The site to be bound mixes oily side chains with carboxylates and a few basic groups, so a binder must cover hydrophobic surface without leaving nearby charges short of partners. It belongs to a protein annotated as containing the C-terminal domain of the chromosomal replication initiator DnaA, and the binder is a nanobody. None of these binders has been made or assayed, and every structure and binding effect is a prediction.

Target sequence: MELEYLIKKVNKHFNCDITQNSRERELVMARAVYFWLAKYTSKKSMKKIGAAVGRDHASVVYALSNLDNWIKWDDFFRVDFETLKMIVLSSYETEKITAESLLYKYNNLVIENDVLKKQLKKYQK

Starting nanobody: DVQLVESGGGLVHPGGSLRLSCAASGRTSSTDAMGWFRQAPGKDREFVAAIRLSYGLTYYADSVQGRFTISRDNDKNSVYLQMNSLKPEDTAVYYCAAKEKFLLLRDAERYDYWGRGTQVTVSS

Numbering runs sequentially along each chain, with no antibody scheme. At the start, the nanobody's CDR3 lies across target F14, E26 and F76, while CDR1 and CDR2 approach target N15, H13 and D80. Each mutant is compared with the parent sequence, the best design up to that point.

## Mutant 1: F102L

The predicted effect of F102L, in CDR3, is negative. The phenylalanine rests against target F14 and D80, and the mutant cannot be placed reliably. The smaller leucine may fill this spot less well in the starting arrangement.

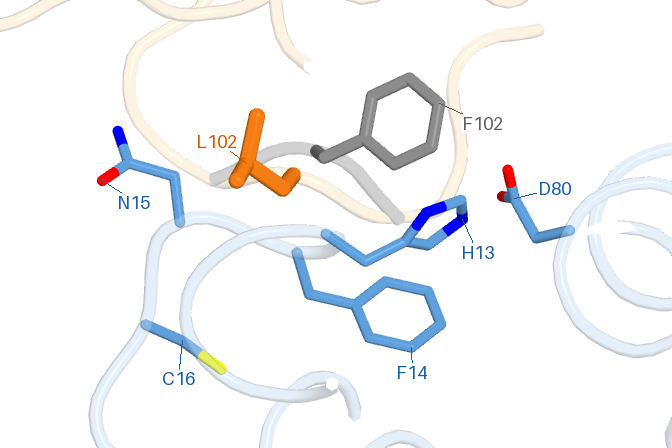
F102L near target F14 and D80, with the old side chain gray, the new one orange and target residues blue. Dashes in these pictures mark polar contacts in a single prediction; the text counts only contacts that most of the models share.

## Mutant 2: R110N

R110N is predicted to diminish binding. This CDR3 arginine forms a salt bridge with target E26. The mutant's binding mode is uncertain, but a short, neutral asparagine would supply neither the reach nor the charge.

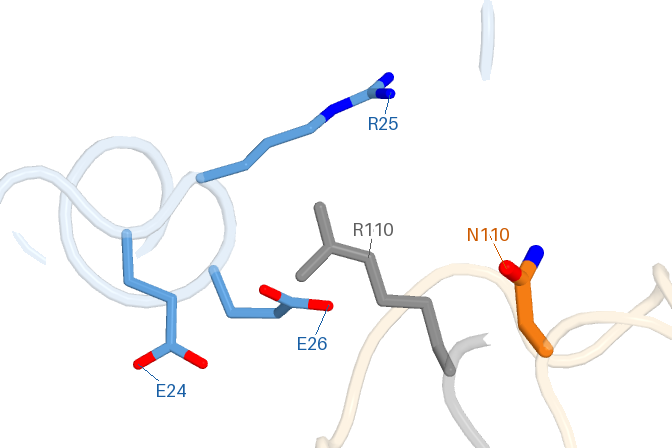
R110N with target E24, R25 and E26.

## Mutant 3: Y59I

In CDR2, Y59I has a negative predicted effect. Tyrosine both leans on target F76 and hydrogen-bonds to D80. No dependable model of the complex emerges, though isoleucine lacks the ring and hydroxyl suited to those jobs.

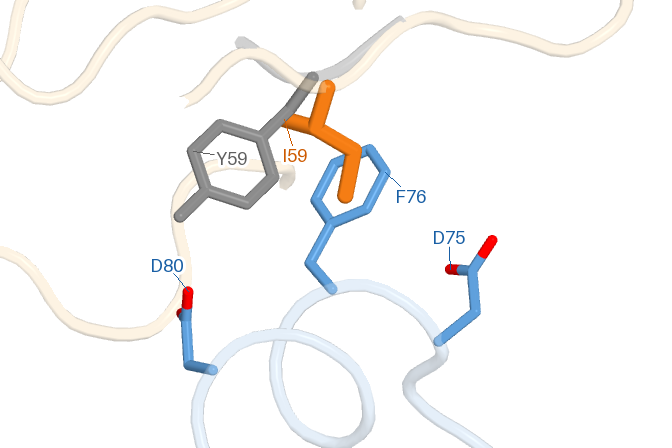
Y59I, overlaid on the earlier pose, with target D75, F76 and D80.

## Mutant 4: R106E

The charge reversal R106E is predicted to diminish binding. The CDR3 arginine pairs with target D74 and D75 and touches F76. Glutamate would probably repel those aspartates, although the mutant's placement is unresolved.

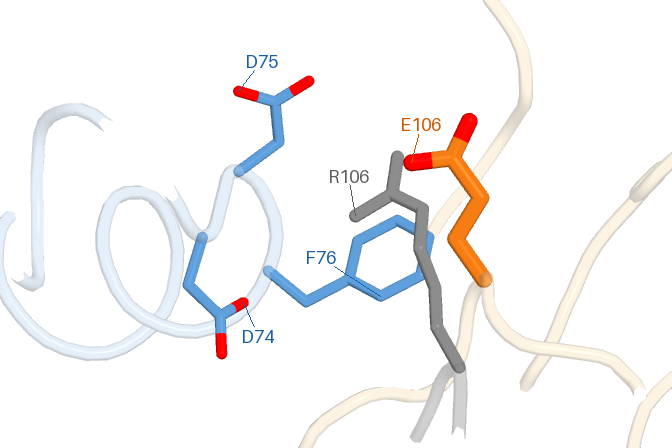
R106E with target D74, D75 and F76.

## Mutant 5: D32N

D32N, in CDR1, is predicted to boost binding. Aspartate lies against target N15, whereas asparagine hydrogen-bonds to the backbone of target F14. The likely advantage is that an amide can donate a hydrogen bond, which a carboxylate cannot. Nearby, binder S54 replaces R52 as a partner for the target H13 backbone. The parent sequence now includes D32N.

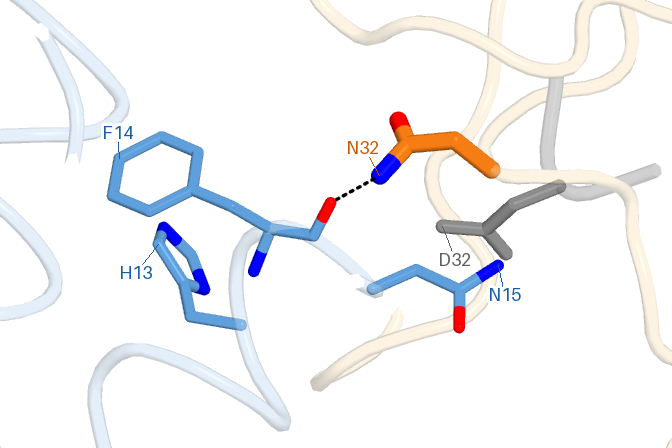
D32N with target H13, F14 and N15.

## Mutant 6: L103Y

For the CDR3 edit L103Y, the predicted effect is positive. Tyrosine keeps leucine's contacts with target R25, E26 and M29 but loses F77. Binder F102 now reaches target M29, and binder L104 meets D74, so the benefit may come from the loop settling differently. L103Y is carried forward.

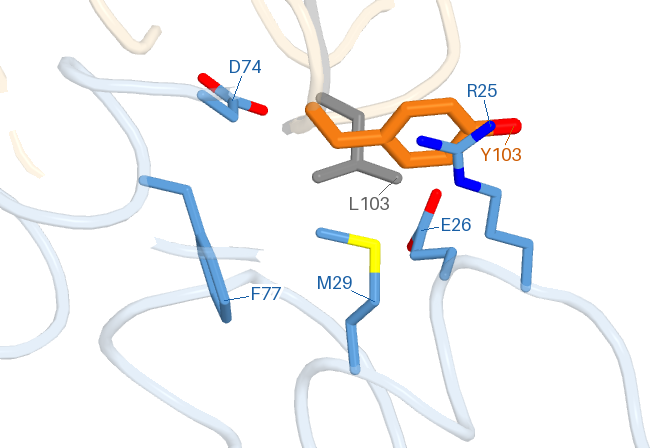
L103Y with target R25, E26, M29, D74 and F77.

## Mutant 7: S54D and L104M

Together, S54D and L104M are predicted to diminish binding sharply. S54, in CDR2, only grazes target K12 and H13, while L104, in CDR3, rests on target D74 and hydrogen-bonds to it through the backbone. The mutant has no trustworthy placement, and neither edit can be blamed alone.

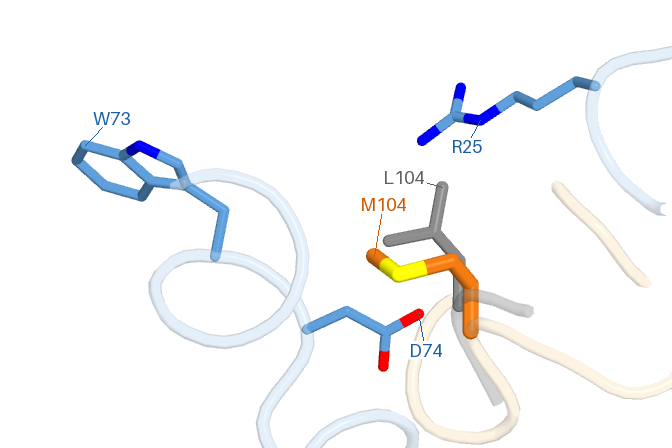
L104M, overlaid on the earlier pose, with target R25, W73 and D74.

## Mutant 8: Y55Q

Y55Q has a positive predicted effect. The CDR2 tyrosine lies against target K12, while glutamine hydrogen-bonds to both the backbone and side chain of target H13. A flexible amide seems to suit this polar edge better than a ring. Y55Q joins the parent sequence.

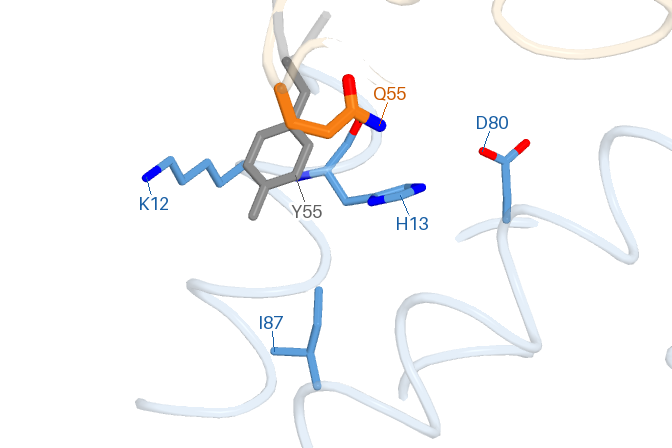
Y55Q with target K12, H13, D80 and I87.

## Mutant 9: L104E and R106P

The predicted effect of L104E with R106P is strongly negative. In the parent sequence, L104 touches target D74, and R106 pairs with D75 and leans on F76. The new geometry is uncertain. Adding an acid beside aspartates, removing a positive charge and constraining the loop with proline could each contribute.

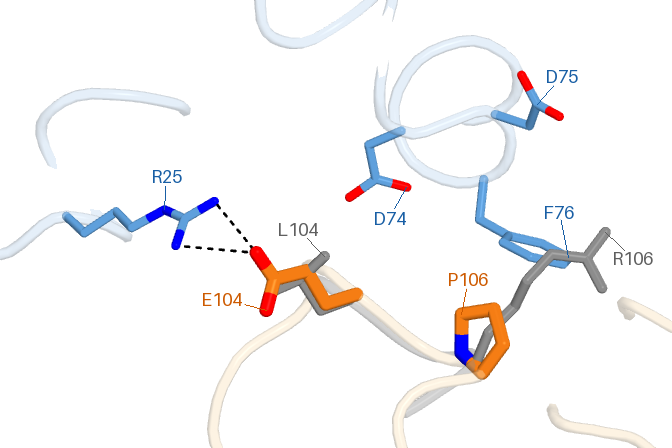
L104E and R106P with target R25, D74, D75 and F76.

## Mutant 10: L105R

L105R, in CDR3, is predicted to diminish binding greatly. Leucine touches target F76, whereas arginine forms a salt bridge with target E26 and comes close to the like-charged R25. The binder shifts: its R52 gains hydrogen bonds to target H13, while N32 and S54 lose theirs to the target backbone. The new ion pair apparently fails to repay the lost hydrophobic contact and other costs.

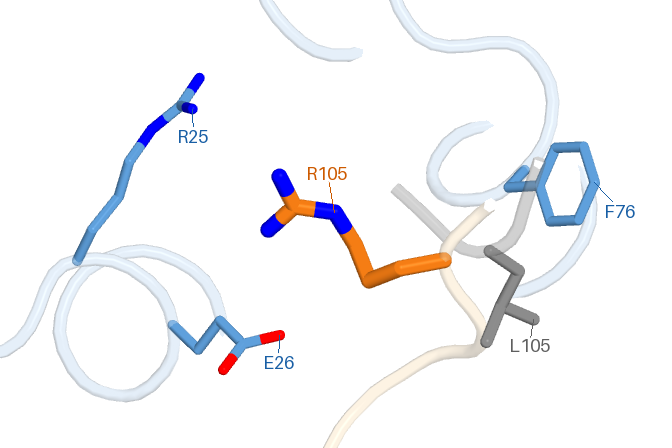
L105R with target R25, E26 and F76.

## Mutant 11: L104I and L105R

Combining L104I with L105R is predicted to boost binding. The binder shifts much as before, and R105 again trades target F76 for a salt bridge with E26. This time, I104 leaves the leucine's place at target D74 and covers F76, and the unfavorable approach to R25 is absent.

Only L104I separates this mutant from the previous one, so isoleucine makes the difference when R105 is present, plausibly by taking over the hydrophobic job. Both edits enter the parent sequence.

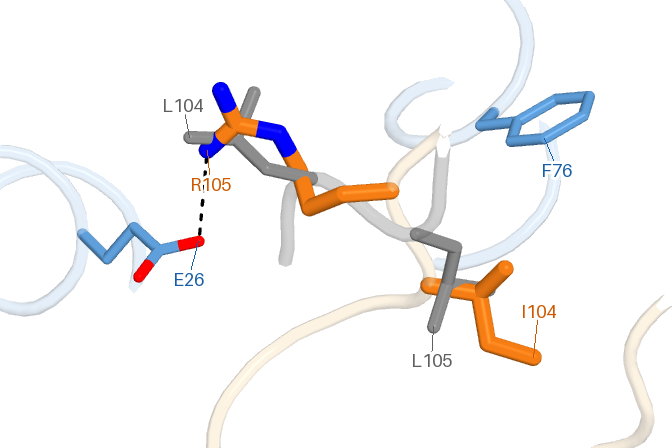
L104I and L105R with target E26 and F76, the old binder overlaid on the new pose.

## Mutant 12: R52Y and R106I

R52Y paired with R106I has a large negative predicted effect. R52, in CDR2, hydrogen-bonds to target H13 and forms a salt bridge with D80, while R106 pairs with target D75 and touches F76. No reliable complex is obtained. Losing positive charge against these acids is a likely cause, but the edits' shares cannot be separated.

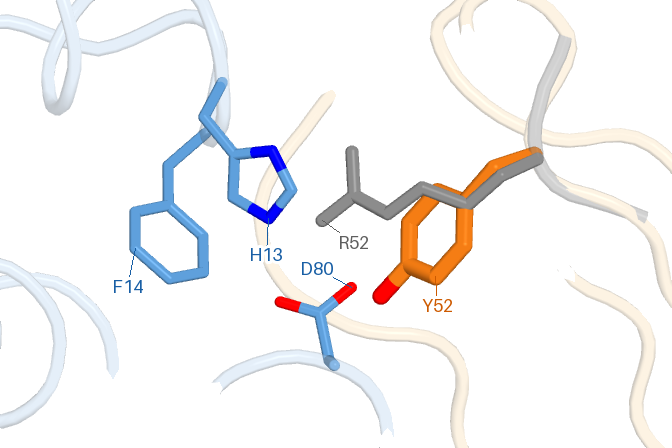
R52Y, overlaid on the earlier pose, with target H13, F14 and D80.

## Mutant 13: R105E

R105E is predicted to diminish binding severely. Arginine's salt bridge with target E26 gives way to two carboxylates close together, and binder K99 also loses its bridge to E26. Repulsion is the simplest explanation.

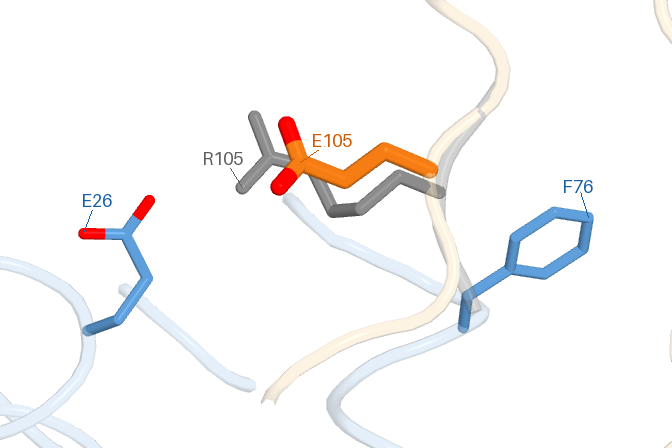
R105E with target E26 and F76.

## Mutant 14: F102V

With F102V, the predicted effect is strongly negative. By now the phenylalanine nestles among target F14, C16, E24, E26, L27 and A30, and its backbone hydrogen-bonds to that of F14. Valine touches only F14 and N15 and loses that bond. It is probably too short to reach into the pocket.

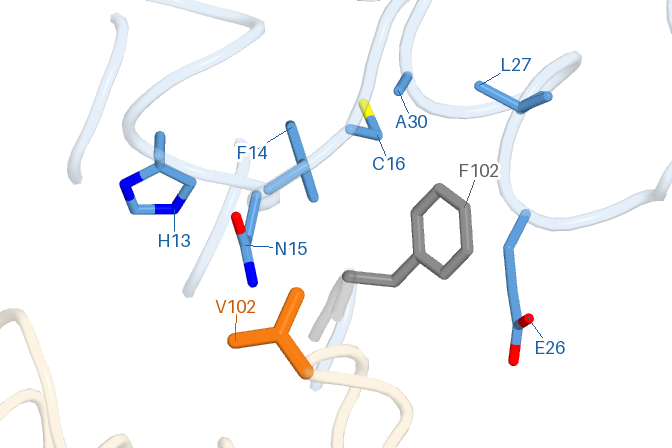
F102V with target H13, F14, N15, C16, E26, L27 and A30.

## Mutant 15: F102L and Y103L

F102L together with Y103L is predicted to boost binding. Unlike valine, L102 keeps the backbone hydrogen bond to target F14 and still reaches C16, E26 and L27. Restoring L103 gives up tyrosine's hydrogen bond to target D74 and its contacts with F76 and D80. It retains M29 and F77, adds F14, and bonds through its backbone to E26.

Neither edit can take sole credit. The same two leucines fared poorly in the first mutant, which suggests that their fit depends on the intervening edits. This becomes the parent sequence.

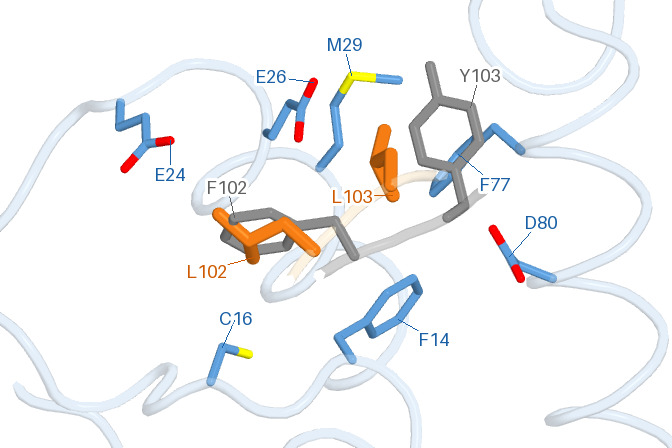
F102L and Y103L with target F14, C16, E24, E26, M29, F77 and D80.

## Mutant 16: K101M

K101M leaves predicted binding essentially unchanged. The CDR3 lysine rests on target N15, while methionine merely brushes F14. Neighboring hydrogen bonds are both gained and lost, and the charge seems to matter little here. The parent sequence keeps K101.

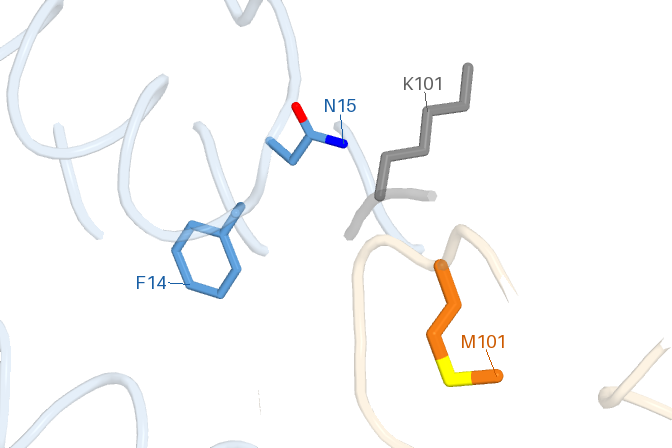
K101M with target F14 and N15.

## What this target wants

The best design is mutant 15, which carries D32N, Y55Q, F102L, L104I and L105R. It is predicted to bind far better than the starting nanobody, with a confidently modelled interface.

Final nanobody: DVQLVESGGGLVHPGGSLRLSCAASGRTSSTNAMGWFRQAPGKDREFVAAIRLSQGLTYYADSVQGRFTISRDNDKNSVYLQMNSLKPEDTAVYYCAAKEKLLIRRDAERYDYWGRGTQVTVSS

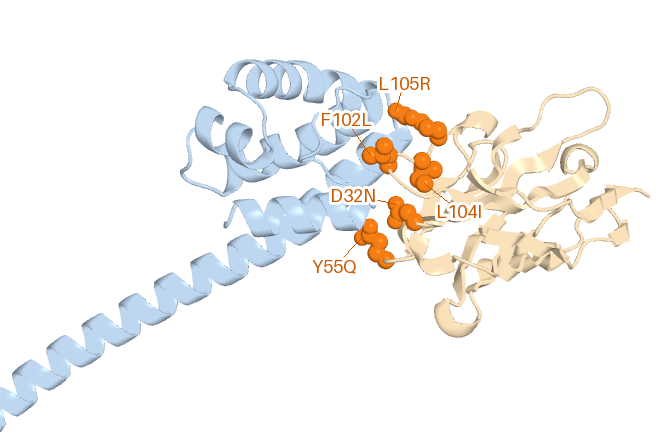
The final complex, with the target pale blue, the binder pale orange and side chains that differ from the start as orange spheres.

The predictions favor a hydrophobic center in CDR3. In the final arrangement, binder position 102 takes a leucine long enough to reach target C16 and L27, L103 covers target F14, M29 and F77, and I104 covers target F76 alongside binder F47 and Y59.

Around that center, they favor positive charges facing the target's acids: binder R105 at E26 and D74, R110 at E26, R106 at D75 and R52 at D80. R105 is favored in company with I104, and in the final model it does lie near target R25. Neutral hydrogen-bonding groups suit the edges, with binder N32 and Q55 at target H13, and Y59 at target D80.

The predictions disfavor acids at 105 or 106, valine at 102, and loss of R110 or Y59. They also suggest avoiding a new charge that displaces a contact with target F76 unless a neighbor can take that contact over.